# Nanobody substitutions at the EACC1 interface

The target is EACC1, an effector-associated constant component from Streptomycetaceae, possibly represented here by a single domain.

Target sequence: MELEVQVHGGGDRGSDLRSLHAWLGADPAVRRSAAVSFVEGSAEPGSMGGLLEAVQLVTENGWSAASFVMTVVTWRQTRSRPPRVTVRRGDVEVTLLEGTDTEVRQVLEMLAQQPGSVEDGE

Starting nanobody: QVQLVESGGGLVQAGGSLKVSCAASGRTISDYSMAWFRQAPGKEREFVSGILFDTALVYADSVKGRFTISRDNTKNTVSLQMDSLKPEDTAVYYCAALSRTGPIRLSPDNFGYWGQGTQVTVSS

The two are predicted to dock like this:
């Protein structure tokens, strides 16, 4: 499964994305079951290189949606200007707004779970 | 029980705009996740956009940047503003509701309440 995470409305987007990448890479459960990388835009004429646009996760079997969700939620709480977070999975894009911790977790878990891996989702 | 009635469909030229609305009665829409689905002739019903409780706005990639979902709790309505319309957007548009119980999934089978639909036709 591939997830792409973008941030908006916080401080510097590049700084926020580098921080998020570091937090996801430091979580043992995420590190064991996903490859976390940057997504860069095209270089502009006269530019030294591409701009950071997103953090990408490529997940494997044994992936923990709960660890991903907790890391993103906790990371946002550490920002002086918490950014809005958009998560893309396949052809669906979700922008997180307000909500209870339970509701936010349910939405992120829906996005972060692989199809057919939920056996008790009644 | 919530009852849903769509309105605002019609014929529009490609590149034009249209707003469809969904009026709910019987229950307050803030108690539901609200979504728009569409069905073109010969195709399966597909997800377009949704408001999941108060928590998230969701768009299918095919409509991102062109369509805007909104909710007015005072009027108990959900609306879909459709800009930069293409002939491929031609379909019957359905309003649907999902109660707060159970897992969140964006397939039509997961939504328990539906309107009768409103036709949107985009000519080239």
């Amino acid at each position: 499964m591939e997830l792409e995470v973008q941030v908006h409305g916080g401080g510097d987007r590049g700084s926020d994305l580098r921080s998020l990448h570091a937090w996801l890479g430091a979580d043992p459960a995420v590190r064991r079951s996903a490859a976390v990388s940057f997504v860069e835009g095209s270089a502009e004429p006269g530019s030294m290189g591409g701009l950071l646009e997103a953090v990408q996760l490529v997940t494997e079997n044994g992936w923990s949606a709960a660890s991903f969700v907790m890391t993103v939620v906790t990371w946002r709480q550490t920002r002086s200007r918490p950014p809005r977070v958009t998560v893309r999975r396949g052809d669906v894009e979700v922008t997180l707004l307000e909500g209870t911790d339970t509701e936010v977790r349910q939405v992120l878990e829906m996005l972060a779970q692989q199809p057919g891996s939920v056996e008790d989702g009644e | 029980q919530v009852q849903l009635v769509e309105s605002g469909g019609g014929l529009v030229q490609a590149g034009g705009s249209l707003k469809v609305s969904c009026a709910a009665s019987g229950r307050t829409i803030s108690d539901y996740s609200m979504a728009w689905f569409r069905q073109a002739p010969g195709k399966e019903r597909e997800f377009v956009s949704g408001i999941l409780f108060d928590t998230a706005l969701v768009y299918a990639d095919s409509v991102k940047g062109r369509f805007t979902i909104s909710r007015d709790n005072t009027k108990n309505t959900v609306s879909l503003q459709m800009d930069s319309l293409k002939p491929e957007d031609t379909a019957v548009y359905y309003c649907a509701a999902l109660s707060r119980t159970g897992p969140i999934r964006l397939s039509p089978d997961n939504f328990g309440y539906w309107g009768q639909g409103t036709q949107v036709t985009v000519s080239s």

The site comprises a target strand edge (Val92 to Leu96), its flanking loops, a helix face (Glu103 to Met110) and the acidic tail. Numbering is sequential along each chain rather than by an antibody scheme, and substitutions always refer to the binder. All structures and outcomes are computed, with each effect judged at a modelled interface rather than measured.

## The helix face and the strand edge

The first mutant, I104P, replaces a CDR3 isoleucine that rests on target Gln106 and Met110. Predicted affinity falls sharply relative to the starting design, and no reliable binding geometry emerges. In this setting, the loop may not accommodate proline's constrained backbone.

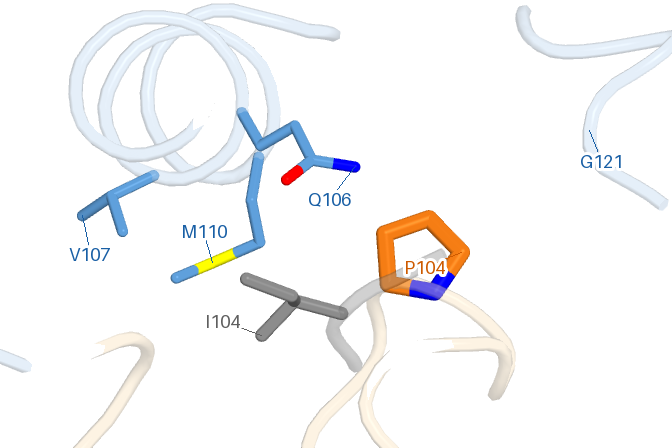
I104P overlaid on the earlier pose near target Gln106, Val107 and Met110, with the old side chain gray, the new one orange and target residues blue. Only one of the repeated predictions is pictured each time, with dashes for its possible hydrogen bonds; some don't hold up in repeat predictions, and the text doesn't count them.

The next mutant combines L57T and R100G. Binder Leu57 forms a backbone hydrogen bond with target Thr95 and lies against target Leu97, while binder Arg100 has no stable partner. The pair is predicted to be strongly affinity-lowering, and its placement is uncertain. Threonine may cover the target leucine poorly, or glycine may loosen CDR3.

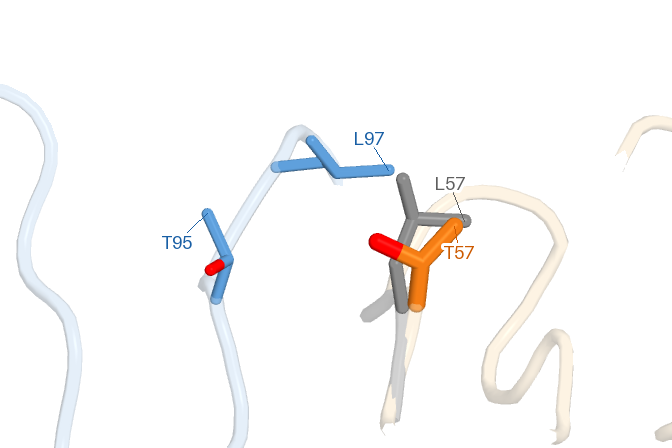
L57T overlaid on the earlier pose, beside target Thr95 and Leu97.

Y59I alters a CDR2 residue whose backbone hydrogen-bonds to target Glu93. Against the running best, modelled binding is much stronger, and Y59I is carried forward. The same bond persists, so the contacts do not explain the gain, although a β-branched side chain may favor the extended backbone needed for strand pairing.

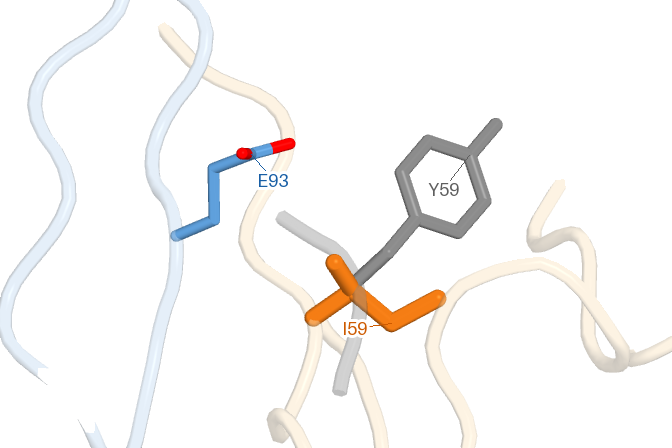
Y59I beside target Glu93.

F53W enlarges a ring that sits against target Glu103. The predicted outcome for engagement of the target is essentially no change, and the substitution is set aside. Tryptophan keeps that contact and binder Leu106 gains one with target Val92, apparently to little net effect.

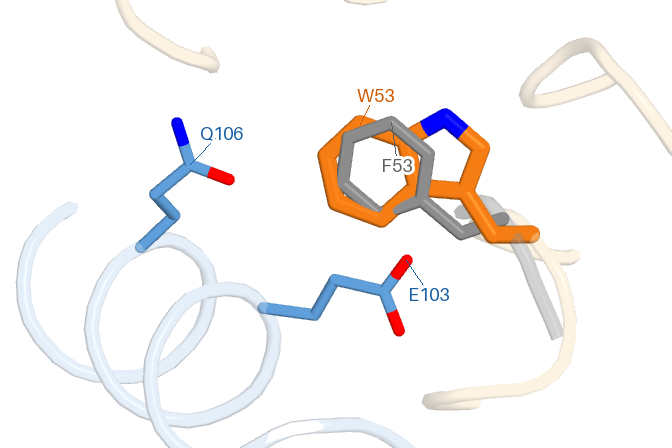
F53W near target Glu103 and Gln106.

## Backbone pairing at target Glu93

I59L is tested with R100Y. In the running best, binder Ile59 pairs with the backbone of target Glu93, and binder Arg100 now forms a salt bridge with target Glu103. With these substitutions, predicted affinity falls. Leucine retains the backbone bond, but tyrosine finds no lasting partner. Either the lost charge pair or the lost β-branching could be responsible.

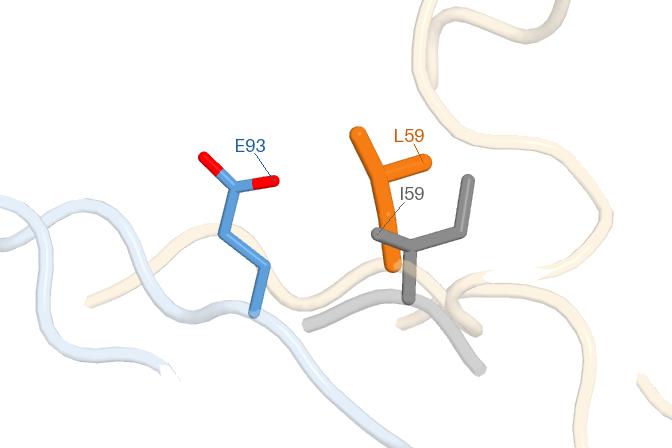
I59L beside target Glu93.

I59R changes the same strand-pairing residue, while L106F replaces a leucine lying on target Met110. This mutant is computed to be severely affinity-lowering and has no dependable pose. Arginine might seem suited to a neighboring glutamate, but the existing bond uses the backbone, and either larger side chain could disturb the fit.

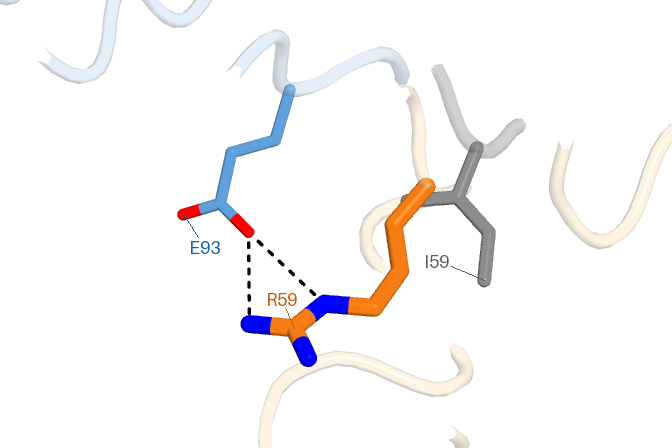
I59R beside target Glu93.

L57D and I59N make two hydrophobic residues polar: the first pairs with target Thr95 and covers target Leu97, and the second pairs with target Glu93. Compared with the running best, predicted binding is far weaker, with no settled orientation. Both replacements are poor strand formers, and aspartate also brings negative charge to an acidic target.

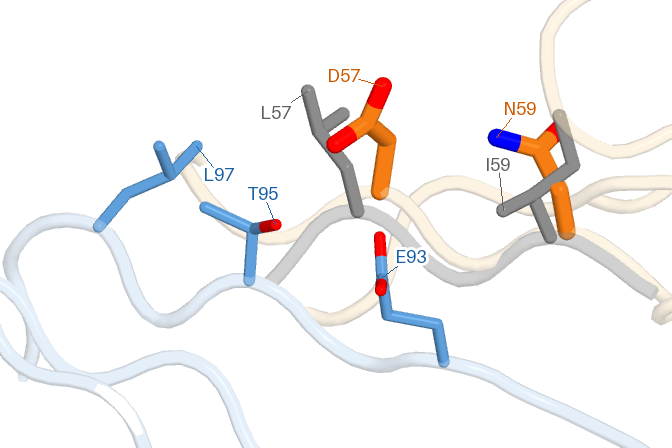
L57D and I59N overlaid on the earlier pose, along target Glu93, Thr95 and Leu97.

## Loops against the target helix

F53W returns alongside G102E. Binder Phe53 rests on target Glu103, and binder Gly102 grazes target Gln106. The modelled outcome is improved engagement, and both substitutions are retained. Trp53 only brushes target Glu103 and binder Glu102 has no steady contact, but binder Asp54 gains a backbone bond with target Glu98 and binder Ala56 meets target Leu96. Since F53W alone is neutral, G102E appears to contribute indirectly, perhaps in concert with tryptophan.

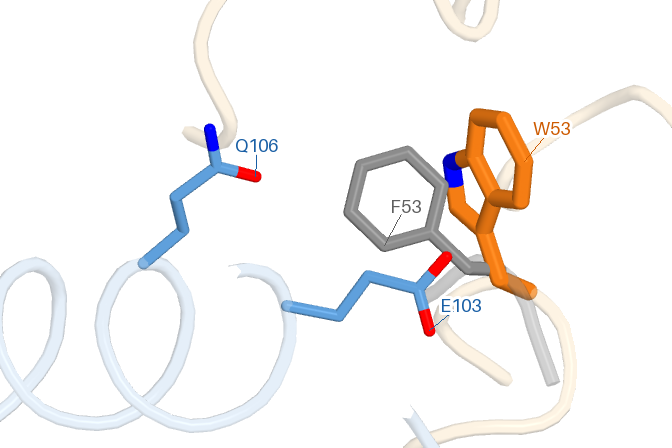
F53W, from the mutant also carrying G102E, near target Glu103 and Gln106.

L52R and L106I replace leucines that contact target Val107 and Met110, respectively. Expected affinity drops steeply, and the complex cannot be placed with confidence. Burying a charge against valine is a plausible cause, although the altered branching at binder position 106 may also matter.

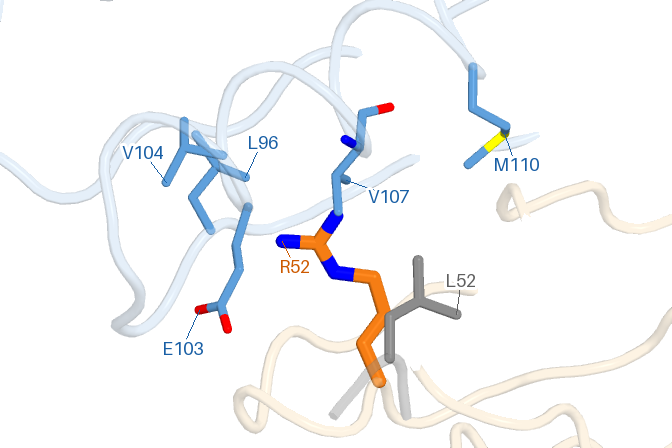
L52R overlaid on the earlier pose, near target Leu96, Val107 and Met110.

T55Y and A56S alter adjacent CDR2 residues. Binder Thr55 hydrogen-bonds to the target Leu97 backbone and to target Glu103, and also touches target Glu98 and Val104. Binder Ala56 nestles against target Leu96 and Val107. The mutant is predicted to be strongly affinity-lowering and yields no trustworthy pose. Tyrosine may be too bulky here, and serine may be too polar for its hydrophobic neighbors.

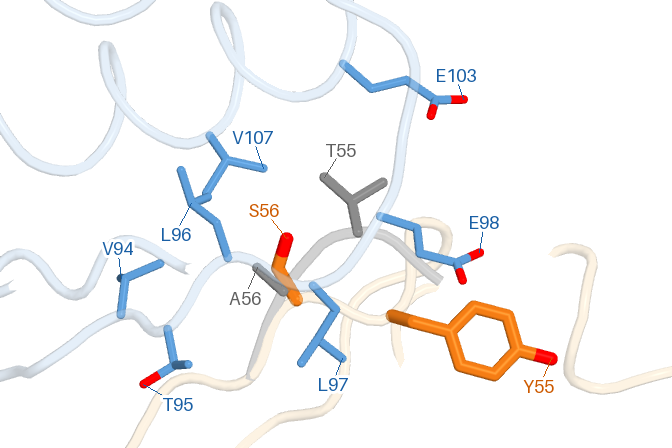
T55Y and A56S overlaid on the earlier pose, near target Leu96, Leu97, Glu103 and Val107.

The next mutant joins L52F, T55Y and R100K, changing the leucine on target Val107, the threonine bonded to target Leu97 and Glu103, and the arginine paired with target Glu103. Against the running best, computed binding is much weaker, and the geometry is unresolved. Lysine preserves the charge, so crowding by the rings seems likelier, though T55Y is never tested alone.

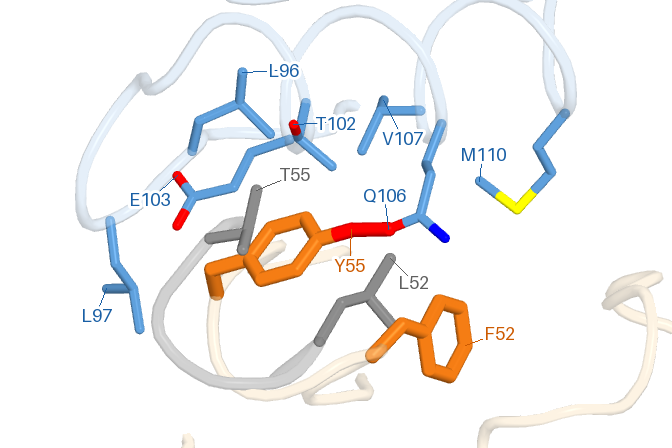
T55Y and L52F near target Leu97, Glu103, Val107 and Met110.

## The hydrophobic surface between strand and helix

V58A shortens a side chain on target Val94, while I104P again replaces the isoleucine on target Met110. The predicted result is better engagement, and this mutant becomes the running best. Alanine only skims target Glu93 and Val94, and proline skims target Val107 and Met110. Binder Trp53 gains contact with target Val107, as does binder Leu106 with target Val92. Binder Asp54 loses its backbone bond, but binder Lys64 no longer sits near the like-charged target Arg88. The contrast with the first mutant suggests that proline's effect depends on V58A or the earlier substitutions.

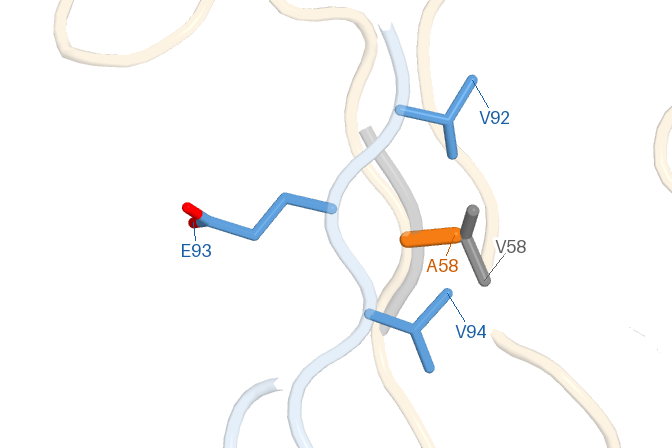
V58A beside target Val92, Glu93 and Val94.

L52I, L57I and S99P come together. Binder Leu52 now only grazes target Val107 and Met110, Leu57 retains its contacts with target Thr95 and Leu97, and Ser99 has no regular partner. Predicted affinity rises, and all three are carried forward. Ile52 settles against both helix residues, Ile57 preserves the leucine's contacts, and Pro99 remains without a partner. Binder Pro104 now presses on target Gln106 and Met110, although binder Trp53 leaves target Val107 and binder Thr55 loses its hydrogen bond to target Glu103. Closer helix packing may explain the gain, but no single substitution can be credited.

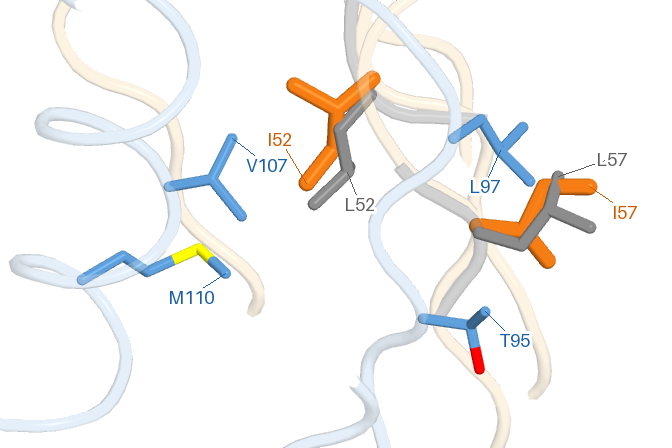
L57I and L52I against target Thr95, Leu97, Val107 and Met110.

## CDR3 and the acidic tail

R105L removes an arginine that forms a salt bridge with target Glu119. The substitution is predicted to be affinity-lowering and is not kept. Leucine makes only glancing contact with target Met110, while binder Ile52, Ala56 and Pro104 lose contacts with target Met110, Val107 and Gln106, respectively. The salt bridge may therefore help hold the binder against the helix.

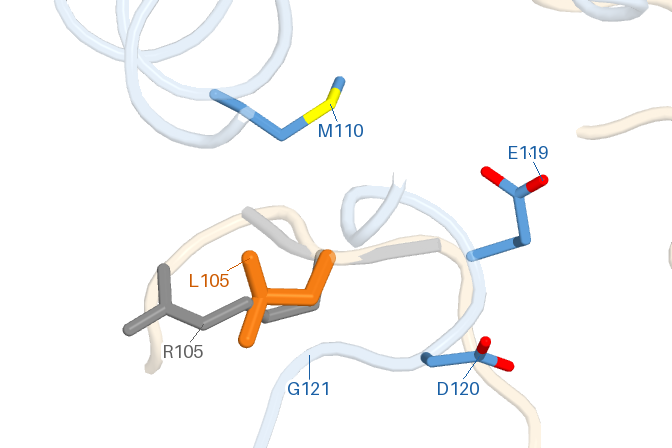
R105L near target Met110, Glu119 and Asp120.

L106F is combined with S107M and N110D. Binder Leu106 rests on target Met110, Ser107 has no stable contact, and Asn110 lightly touches target Asp120 and Glu122. Relative to the running best, modelled binding is far weaker. Phenylalanine lies on target Val92 and Val94 instead, neither of the other new residues finds a partner, and the same helix contacts disappear as with R105L. The ring may displace the loop, and the acidic tail may repel aspartate.

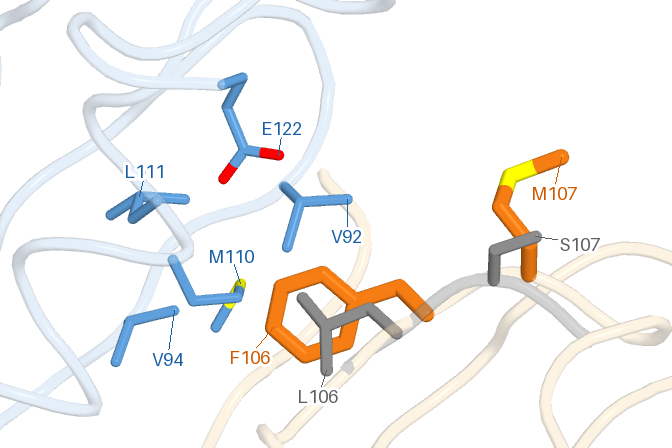
L106F and S107M near target Val92, Val94, Met110 and Glu122.

## What the interface favors

The best design carries L52I, F53W, L57I, V58A, Y59I, S99P, G102E and I104P. Its interface is modelled with confidence, and it is predicted to bind much more strongly than the starting nanobody.

Final sequence: QVQLVESGGGLVQAGGSLKVSCAASGRTISDYSMAWFRQAPGKEREFVSGIIWDTAIAIADSVKGRFTISRDNTKNTVSLQMDSLKPEDTAVYYCAALPRTEPPRLSPDNFGYWGQGTQVTVSS

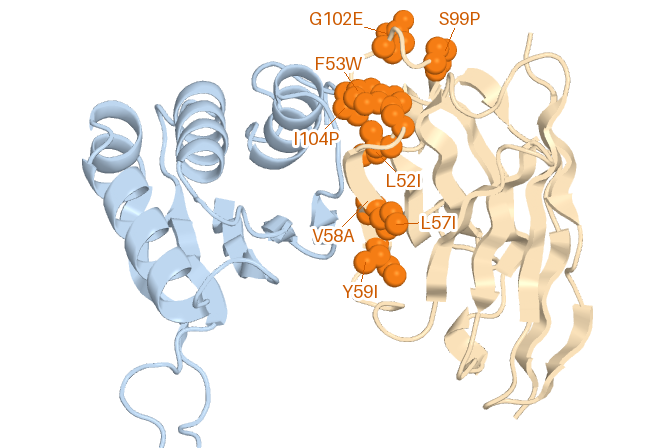
The final complex, with the target pale blue, the binder pale orange and side chains that differ from the start as orange spheres.

The predictions favor a binder whose positions 55, 57 and 59 pair with the backbone of target Leu97, Thr95 and Glu93. Small threonine suits position 55, and isoleucine suits 57 and 59. Compact nonpolar side chains at binder positions 52, 56, 104 and 106 cover the helix around target Val107 and Met110, with proline at 104 favored only in the later context. Complementary charges border this surface: binder Asp61 meets target Arg88, while binder Lys64, Arg100 and Arg105 meet target Glu93, Glu103 and Glu119.

The predictions argue most directly against replacing binder Arg105 with leucine. More tentatively, because the evidence comes from combined substitutions, they disfavor aromatic rings at binder positions 52, 55 and 106, and polar or charged side chains at 52, 56, 57 and 59.